Client: The target is a HicB family protein from Eubacteriales.

Target sequence: MKYVYPVIFTQTADCVLVDVPVLDIQTEGTDMADAISMARDSIGLKGITLEDQGLEIPKPTKDIKKESNFSSEGDSLVSFVDIDFSDYRRMIDNRTVRKNVTLPSWLNYKAEQANVNFSKILQDGLISYLGLEQHH

Starting binder: GALSAVFTKKEAIELLEKIESGKLVAADGLISEKVLQLLARAAKRIVESSDKEKVLLNYGYGKHHHLSTTFVEQEPDPEEIEAFLKLFKPPQ

Modelled complex:
């Protein structure tokens, strides 16, 4: 299910400031396109954080009744940013993490001769060790 | 990246005042001091206007920065606060 939050964008000389009043989020982008992306990312992250803490995500309002916290910094524009929190969570859950590991020289030599995928083997090993073999 | 920590209302306001006034700056040096001060001013106004006693601050750092405020019932955790405070430092 998609939600649509009102977002206040304020153009300054150097950046675009972002205020999401319903969610008490402030962020920034280098230009308007970047600021829209940062607004969506911050909203998604906030929603997932609230869910993980057992809190309700504040529902969107139709109107913004108060001024932006940044209205004195430049020209402001009210717009709307859509988010699907389920889609956002799937995107974050699929994000990979880089790890640096050390192997004995003899093991690395054999692994390279076998042309193994180190990342895949590590992932499979962790899934097995943690008992996470159950999948779809 | 991002980090969160729960603060009492008083502690949150004290931290945000230091950031807003420039007594603390971002340790990563990747956000302009003016923008950081503006984010802190906004968060401080939100905390000051509430009658709630505990607030979760979430700070995003690295390529882009954000600051968000959530009122909570959880107790502050000193280890989380210590890690959060390391995101800021006095100016050079």
């Amino acid at each position: 299910m998609k939600y649509v939050y009102p977002v206040i964008f304020t153009q300054t000389a150097d950046c675009v400031l972002v205020d999401v009043p319903v969610l008490d989020i402030q962020t920034e982008g280098t230009d308007m396109a970047d600021a829209i992306s940062m607004a969506r990312d911050s909203i998604g992250l906030k929603g997932i954080t609230l869910e993980d803490q057992g809190l309700e995500i504040p529902k969107p309002t139709k109107d913004i009744k108060k001024e932006s916290n940044f209205s004195s910094e430049g020209d402001s524009l009210v717009s709307f940013v859509d988010i699907d929190f389920s889609d956002y969570r799937r995107m974050i859950d699929n994000r990979t993490v880089r790890k640096n590991v050390t192997l004995p020289s003899w093991l690395n030599y054999k692994a390279e001769q076998a042309n193994v995928n180190f990342s895949k083997i590590l992932q499979d090993g962790l899934i097995s060790y943690l008992g996470l073999e159950q999948h779809h | 990246g991002a980090l969160s920590a729960v603060f009492t209302k008083k502690e949150a306001i004290e931290l945000l005042e230091k950031i807003e006034s420039g007594k603390l700056v971002a340790a990563d040096g990747l956000i302009s001091e003016k923008v950081l001060q503006l984010l802190a001013r906004a968060a401080k106004r939100i905390v000051e206007s509430s009658d709630k006693e505990k607030v979760l601050l979430n700070y995003g750092y690295g390529k882009h920065h954000h600051l968000s405020t959530t009122f909570v019932e959880q107790e502050p955790d000193p280890e989380e606060i210590e890690a959060f405070l390391k995101l800021f430092k006095p100016p050079q």

Consultant: Every structure and outcome here is a computed prediction, not a laboratory measurement.

Client: What does Thr69Pro do to the binder?

Consultant: It ranks worse than the starting design, which stays the parent, our best so far. Thr69, in the binder's third strand, pairs backbone to backbone with target Asp24. Proline has no amide hydrogen and loses that bond, the likely cost, although the backbone bond to target Lys46 survives.

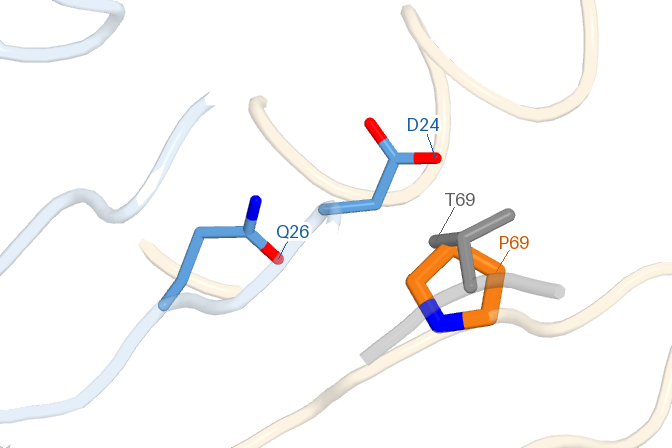
Thr69Pro near target Asp24 and Gln26, with the old side chain gray, the new one orange and target residues blue. Each close-up shows one of several predicted models, with close polar atoms joined by dashes; the text counts only contacts that most of the models share.

Client: And Ala42Tyr?

Consultant: This is predicted to bind far more weakly. Ala42, on the binder's second helix, nestles against target Gln26, Asn69 and Phe70. Tyrosine adds hydrogen bonds to target Asn69 and Glu73 but leaves Gln26, so the ring may be too bulky here.

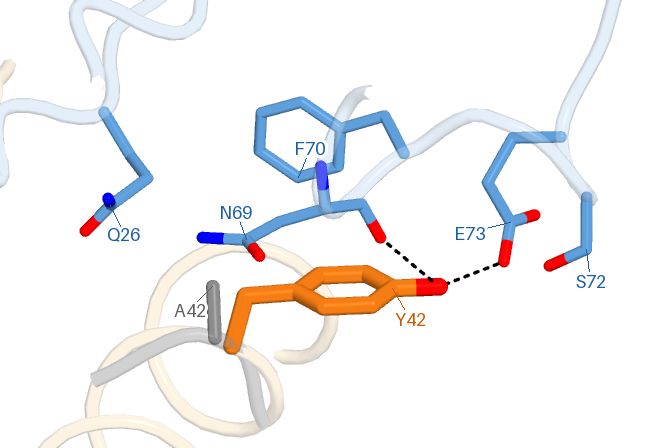
Ala42Tyr with target Gln26, Asn69, Phe70 and Glu73.

Client: What about Leu38Gln+His64Ile+Ser68Asn?

Consultant: It ranks far worse, and the prediction cannot place the binder reliably. In the parent, Leu38 lies against target Leu17, Phe70 and Glu73, His64 against target Met38, and Ser68 against target Ile25 and Lys46. Losing leucine's nonpolar contact could hurt, but the three effects cannot be separated.

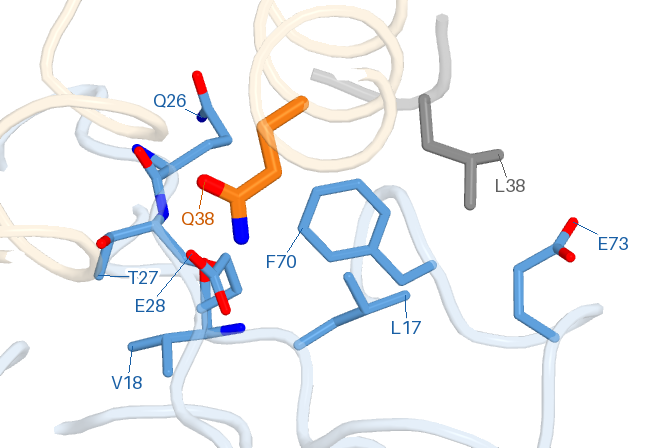
Leu38Gln laid onto the parent's pose, near target Leu17, Phe70 and Glu73.

Client: How does His66Phe fare?

Consultant: Predicted affinity is higher, and this becomes the parent. His66, in the third strand, rests on target Thr27, while phenylalanine also reaches Ser42 and Leu45 on a target helix. The nonpolar ring probably covers that surface better. Hydrogen bonds also appear from binder Ser4 and His64.

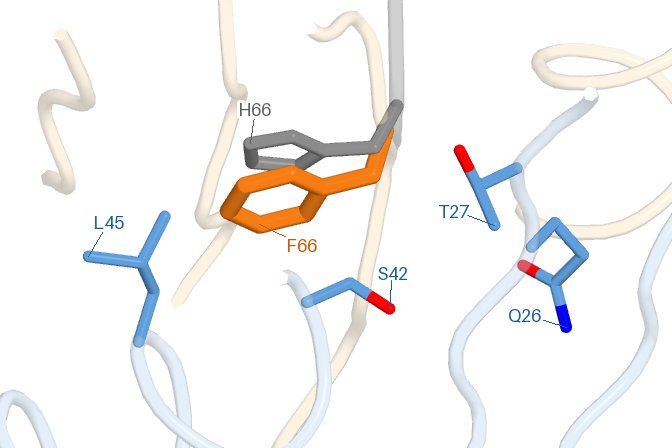
His66Phe with target Thr27, Ser42 and Leu45.

Client: What happens with Ala43Ser+Phe66Ile+Leu67Trp?

Consultant: It ranks about level, so the parent stays. Binder Ile66 keeps target Thr27 and Ser42, trading Leu45 for Met38. Binder Trp67 preserves the backbone pairing with target Gln26, which binder position 43 only grazes as either residue. In this combination, position 66 manages without a ring.

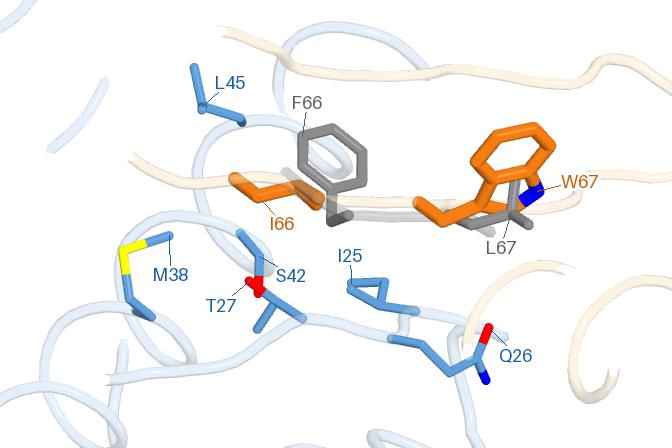
Phe66Ile and Leu67Trp with target Gln26, Thr27, Met38, Ser42 and Leu45.

Client: And Gly1Met+Leu56Gln+Asn58Met?

Consultant: This comes out ahead in the prediction, and all three carry into the new parent. In the binder's second strand, Gln56 hydrogen-bonds to target Gln53, which leucine simply leaned on. Binder Met58 exchanges asparagine's hydrogen bond to target Thr49 for packing against Thr49 and Lys46. Binder Met1 just brushes target Leu45, and binder Phe66 gains target Ile25. A better fit along the target helix is plausible, but no single substitution can take the credit.

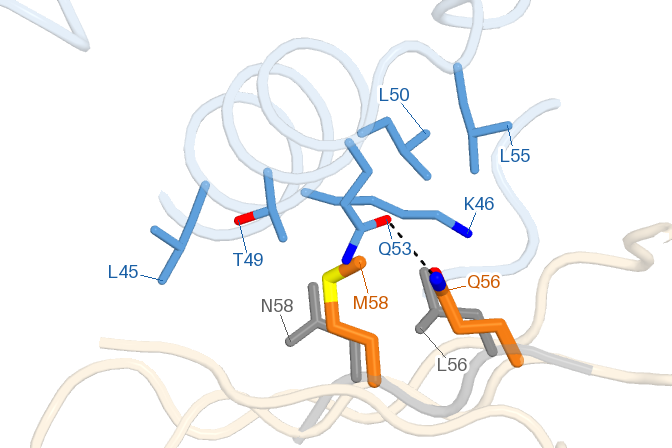
Asn58Met and Leu56Gln with target Lys46, Thr49 and Gln53.

Client: What does Thr69Val do?

Consultant: Predicted binding is essentially unchanged, and the parent is kept. Valine preserves the backbone bonds to target Asp24 and Lys46. Taken with the proline result, this suggests the backbone matters here and the hydroxyl is dispensable.

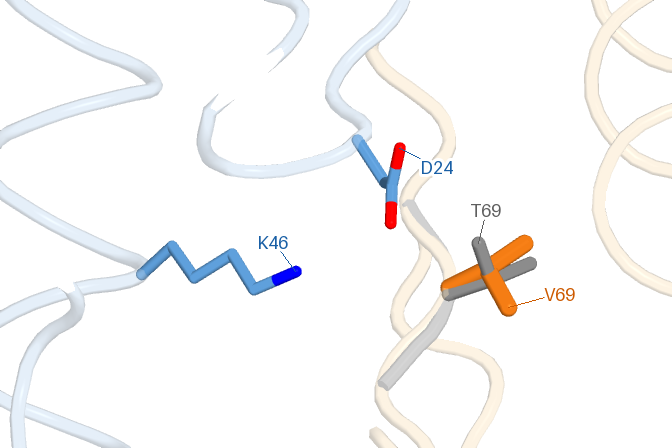
Thr69Val with target Asp24 and Lys46.

Client: How about Leu38Arg+His64Arg+Phe66Gln?

Consultant: The variant is predicted to bind worse. Binder Arg38 forms salt bridges with target Asp14 and Glu73, and Arg64, in a binder loop, with target Asp34 and Asp41. But binder Gln66 loses the ring's contacts with target Thr27, Leu45 and Lys46. The new charge pairs may not repay that lost packing.

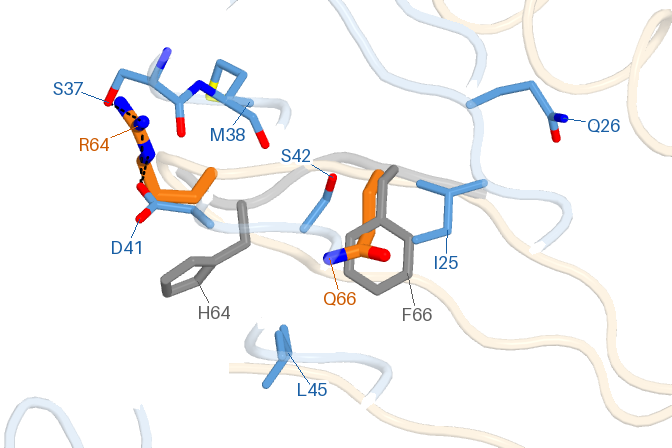
Phe66Gln and His64Arg with target Ile25, Asp41, Ser42 and Leu45.

Client: What comes of Ala43Tyr+Phe66Val+Thr69Asp?

Consultant: It falls far behind in the prediction, and the binder shifts position. Its Tyr43 gains a hydrogen bond to target Gln26, but its Val66 gives up the ring's packing. Binder Asp69 loses both backbone bonds and brings a negative charge close to target Asp24. Repulsion and lost packing could both contribute.

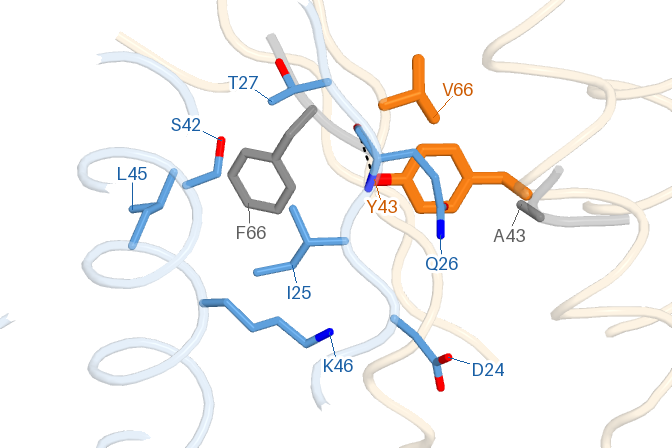
Phe66Val and Ala43Tyr with target Gln26, Thr27, Ser42 and Leu45.

Client: And Ser4Asp+Ala42Asp+Ala43Gly?

Consultant: Predicted affinity is lower. Binder Asp4 keeps serine's hydrogen bond to target Gln53. Binder Asp42 bonds to target Gln26 and Asn69 but sits near the like charge of target Asp19. That repulsion is one suspect, and another is Gly43, since glycine tends to loosen a helix.

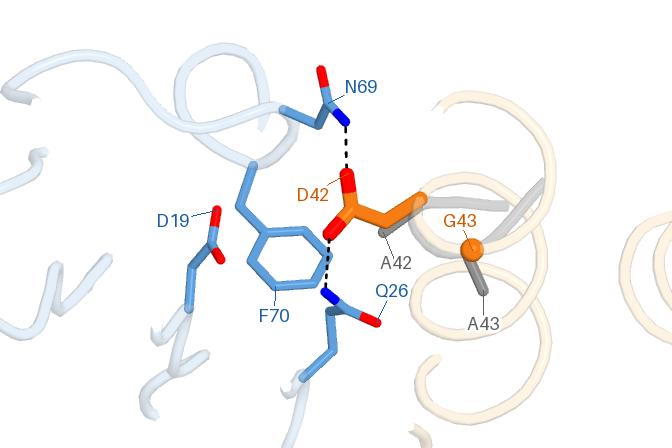
Ala42Asp and Ala43Gly with target Asp19, Gln26, Asn69 and Phe70.

Client: What about Ser4Asp+Ala42Leu+Phe66Trp?

Consultant: This ranks below the parent. Binder Asp4 and Trp66 keep their predecessors' partners, while binder Leu42 additionally reaches target Asp19 and Ser68. The contacts show no clear cause, though crowding at 42 would fit the tyrosine and aspartate trials.

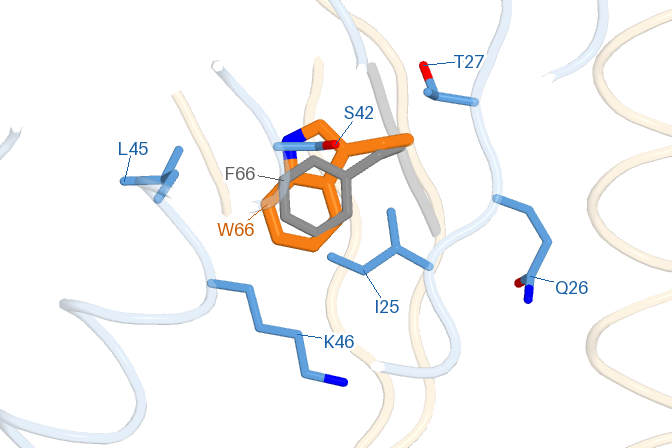
Phe66Trp with target Ile25, Thr27, Ser42, Leu45 and Lys46.

Client: How does Phe66Leu+Ser68Asp+Thr70Ser do?

Consultant: It is predicted to bind much more weakly. Binder Asp68 gains a salt bridge to target Lys46, and binder Ser70 keeps threonine's hydrogen bond there. However, binder Leu66 and Asp68 both leave target Ile25, and binder Thr69 no longer pairs with target Asp24. A loosened strand probably outweighs the salt bridge.

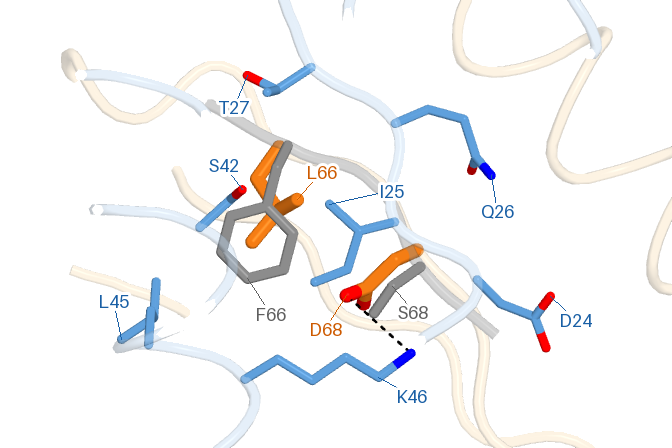
Phe66Leu and Ser68Asp with target Asp24, Ile25 and Lys46.

Client: And Met58Tyr+His64Gly+Phe66His?

Consultant: That ranks far worse. Binder Tyr58 keeps methionine's partners and bonds to target Gln53, but binder Ser4 and Gln56 lose their bonds to that residue. Binder Gly64 gives up histidine's hydrogen bond to target Asp41 and contact with Leu45, while binder His66 holds only target Thr27 and Ser42. The losses are too scattered to blame one substitution.

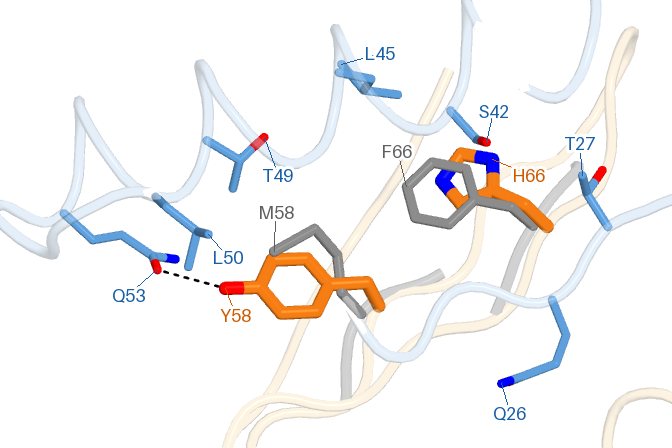
Phe66His and Met58Tyr with target Thr27, Ser42, Thr49 and Gln53.

Client: What happens with Met1Phe+Leu39Pro+Phe66Gln?

Consultant: Predicted affinity is much lower. Binder Leu39 lies against target Gln26, Thr27 and Phe70, whereas proline keeps only Gln26 and may distort the second helix. Binder Gln66 retains only target Ser42, and binder Phe1 hardly reaches the target. Thinner packing at two sites is the likely explanation.

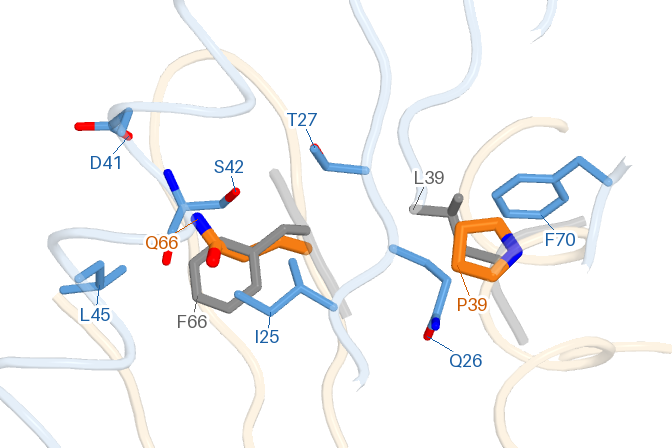
Phe66Gln and Leu39Pro with target Gln26, Thr27, Ser42 and Phe70.

Client: And Leu39Ile?

Consultant: It ties with the parent, roughly, and is not adopted. Isoleucine loses target Thr27 but keeps Gln26 and Phe70, so a similar nonpolar side chain seems sufficient.

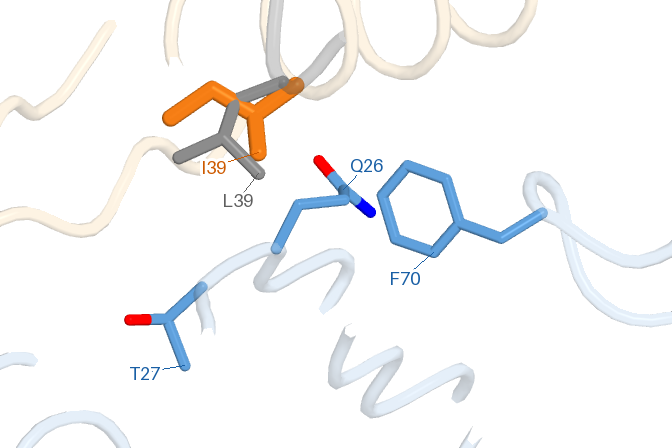
Leu39Ile with target Gln26, Thr27 and Phe70.

Client: What does Ala2Leu+Leu39Asn+Gln56Leu do?

Consultant: It comes out behind in the prediction. Binder Leu2 meets target Leu45 as alanine does, but binder Asn39 loses target Thr27 and Phe70, and binder Leu56 cannot hydrogen-bond to target Gln53. Either loss could matter. Given the isoleucine result, Phe70 looks the more important partner for position 39.

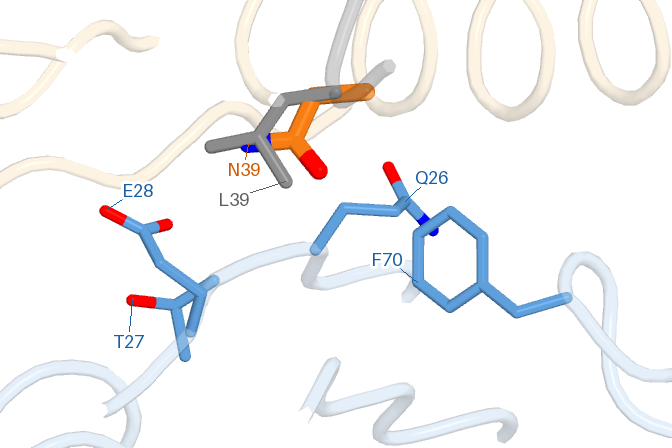
Leu39Asn with target Gln26, Thr27 and Phe70.

Client: How about Phe66His alone?

Consultant: It ranks about the same, and Phe66 stays. Histidine now reaches target Ile25, Thr27, Ser42 and Leu45, missing only Lys46, a much wider footprint than in the starting design. Phenylalanine's advantage therefore seems to depend on its surroundings, and histidine by itself does not explain the drop with Met58Tyr+His64Gly+Phe66His.

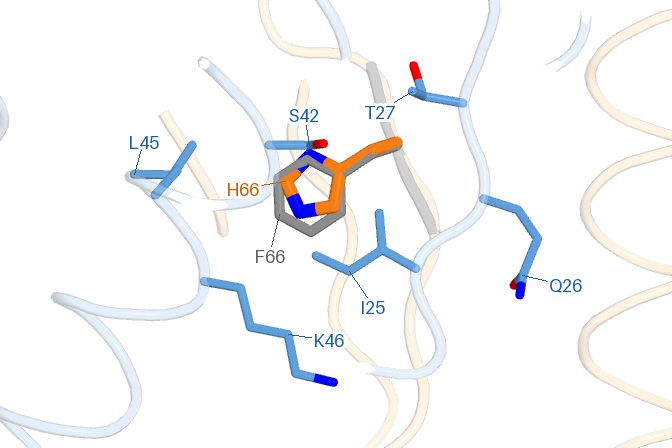
Phe66His with target Ile25, Thr27, Ser42, Leu45 and Lys46.

Client: And Ala43Asn?

Consultant: Predicted affinity hardly moves, so the parent stands. Asparagine hydrogen-bonds to target Gln26, which alanine only skims, and binder Ser68 gains bonds to the target backbone at Leu23 and Asp24. These may simply replace bonds to water.

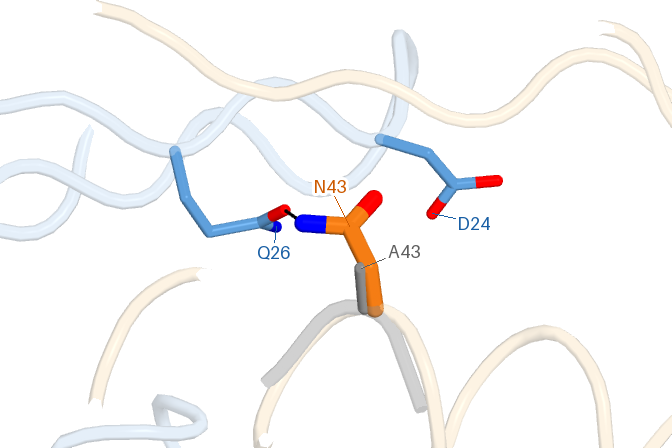
Ala43Asn with target Asp24 and Gln26.

Client: What about Ala43Gln?

Consultant: It is predicted to bind about as well as the parent and is not taken up. Glutamine bonds to target Gln26 and the Asp24 backbone, and binder Ser68 makes the same new bonds. Again, extra hydrogen bonds bring no evident gain.

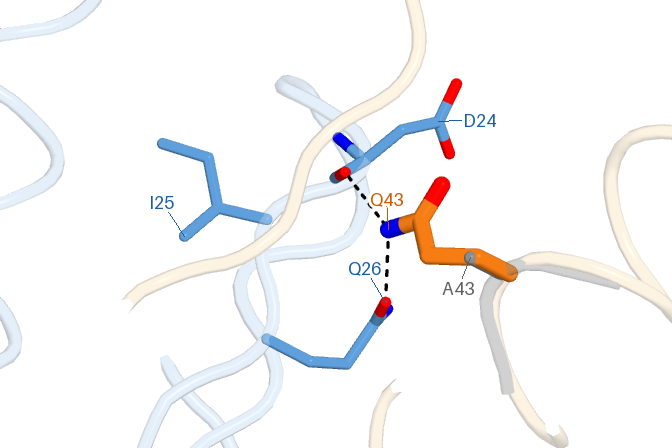
Ala43Gln with target Asp24, Ile25 and Gln26.

Client: Which design is best overall?

Consultant: The one carrying Gly1Met+Leu56Gln+Asn58Met+His66Phe. It ranks far better than the start, and its interface is predicted with confidence.

Final binder: MALSAVFTKKEAIELLEKIESGKLVAADGLISEKVLQLLARAAKRIVESSDKEKVQLMYGYGKHHFLSTTFVEQEPDPEEIEAFLKLFKPPQ

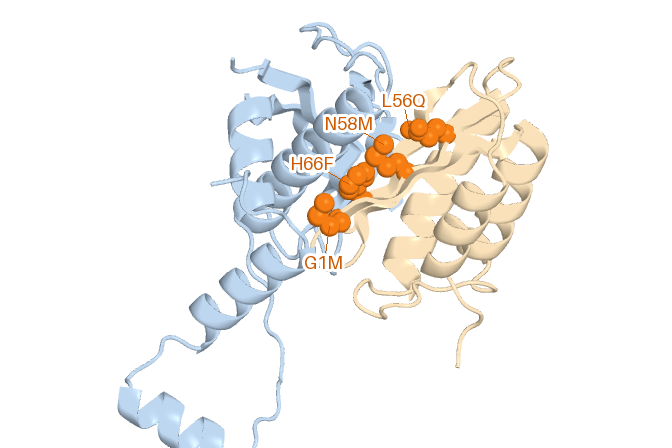
The final complex, with the target pale blue, the binder pale orange and side chains that differ from the start as orange spheres.

Client: So what does this target want from a binder?

Consultant: The predictions favor a strand paired with the target's own, with binder positions 67 and 69 bonded backbone to backbone with target Gln26 and Asp24. Threonine or valine serves at 69. Binder position 66 should cover the surface around target Ile25, Thr27, Ser42 and Leu45. Phenylalanine is the choice there, though histidine matches it in the final setting and isoleucine holds level in one combination.

On the binder's second helix, they favor leucine at 38 against target Leu17, leucine or isoleucine at 39 against target Phe70, and a small alanine at 42. Position 43 accepts asparagine or glutamine without benefit. Along the target helix, they favor binder Gln56 and Met58, introduced together with Met1, and the best design keeps His64 beside target Asp41.

They argue against proline at binder position 69 and tyrosine at 42. Less certainly, since the evidence comes from combined substitutions, they disfavor proline or asparagine at 39, acidic side chains near target Asp19 or Asp24, and giving up packing or backbone pairing for salt bridges.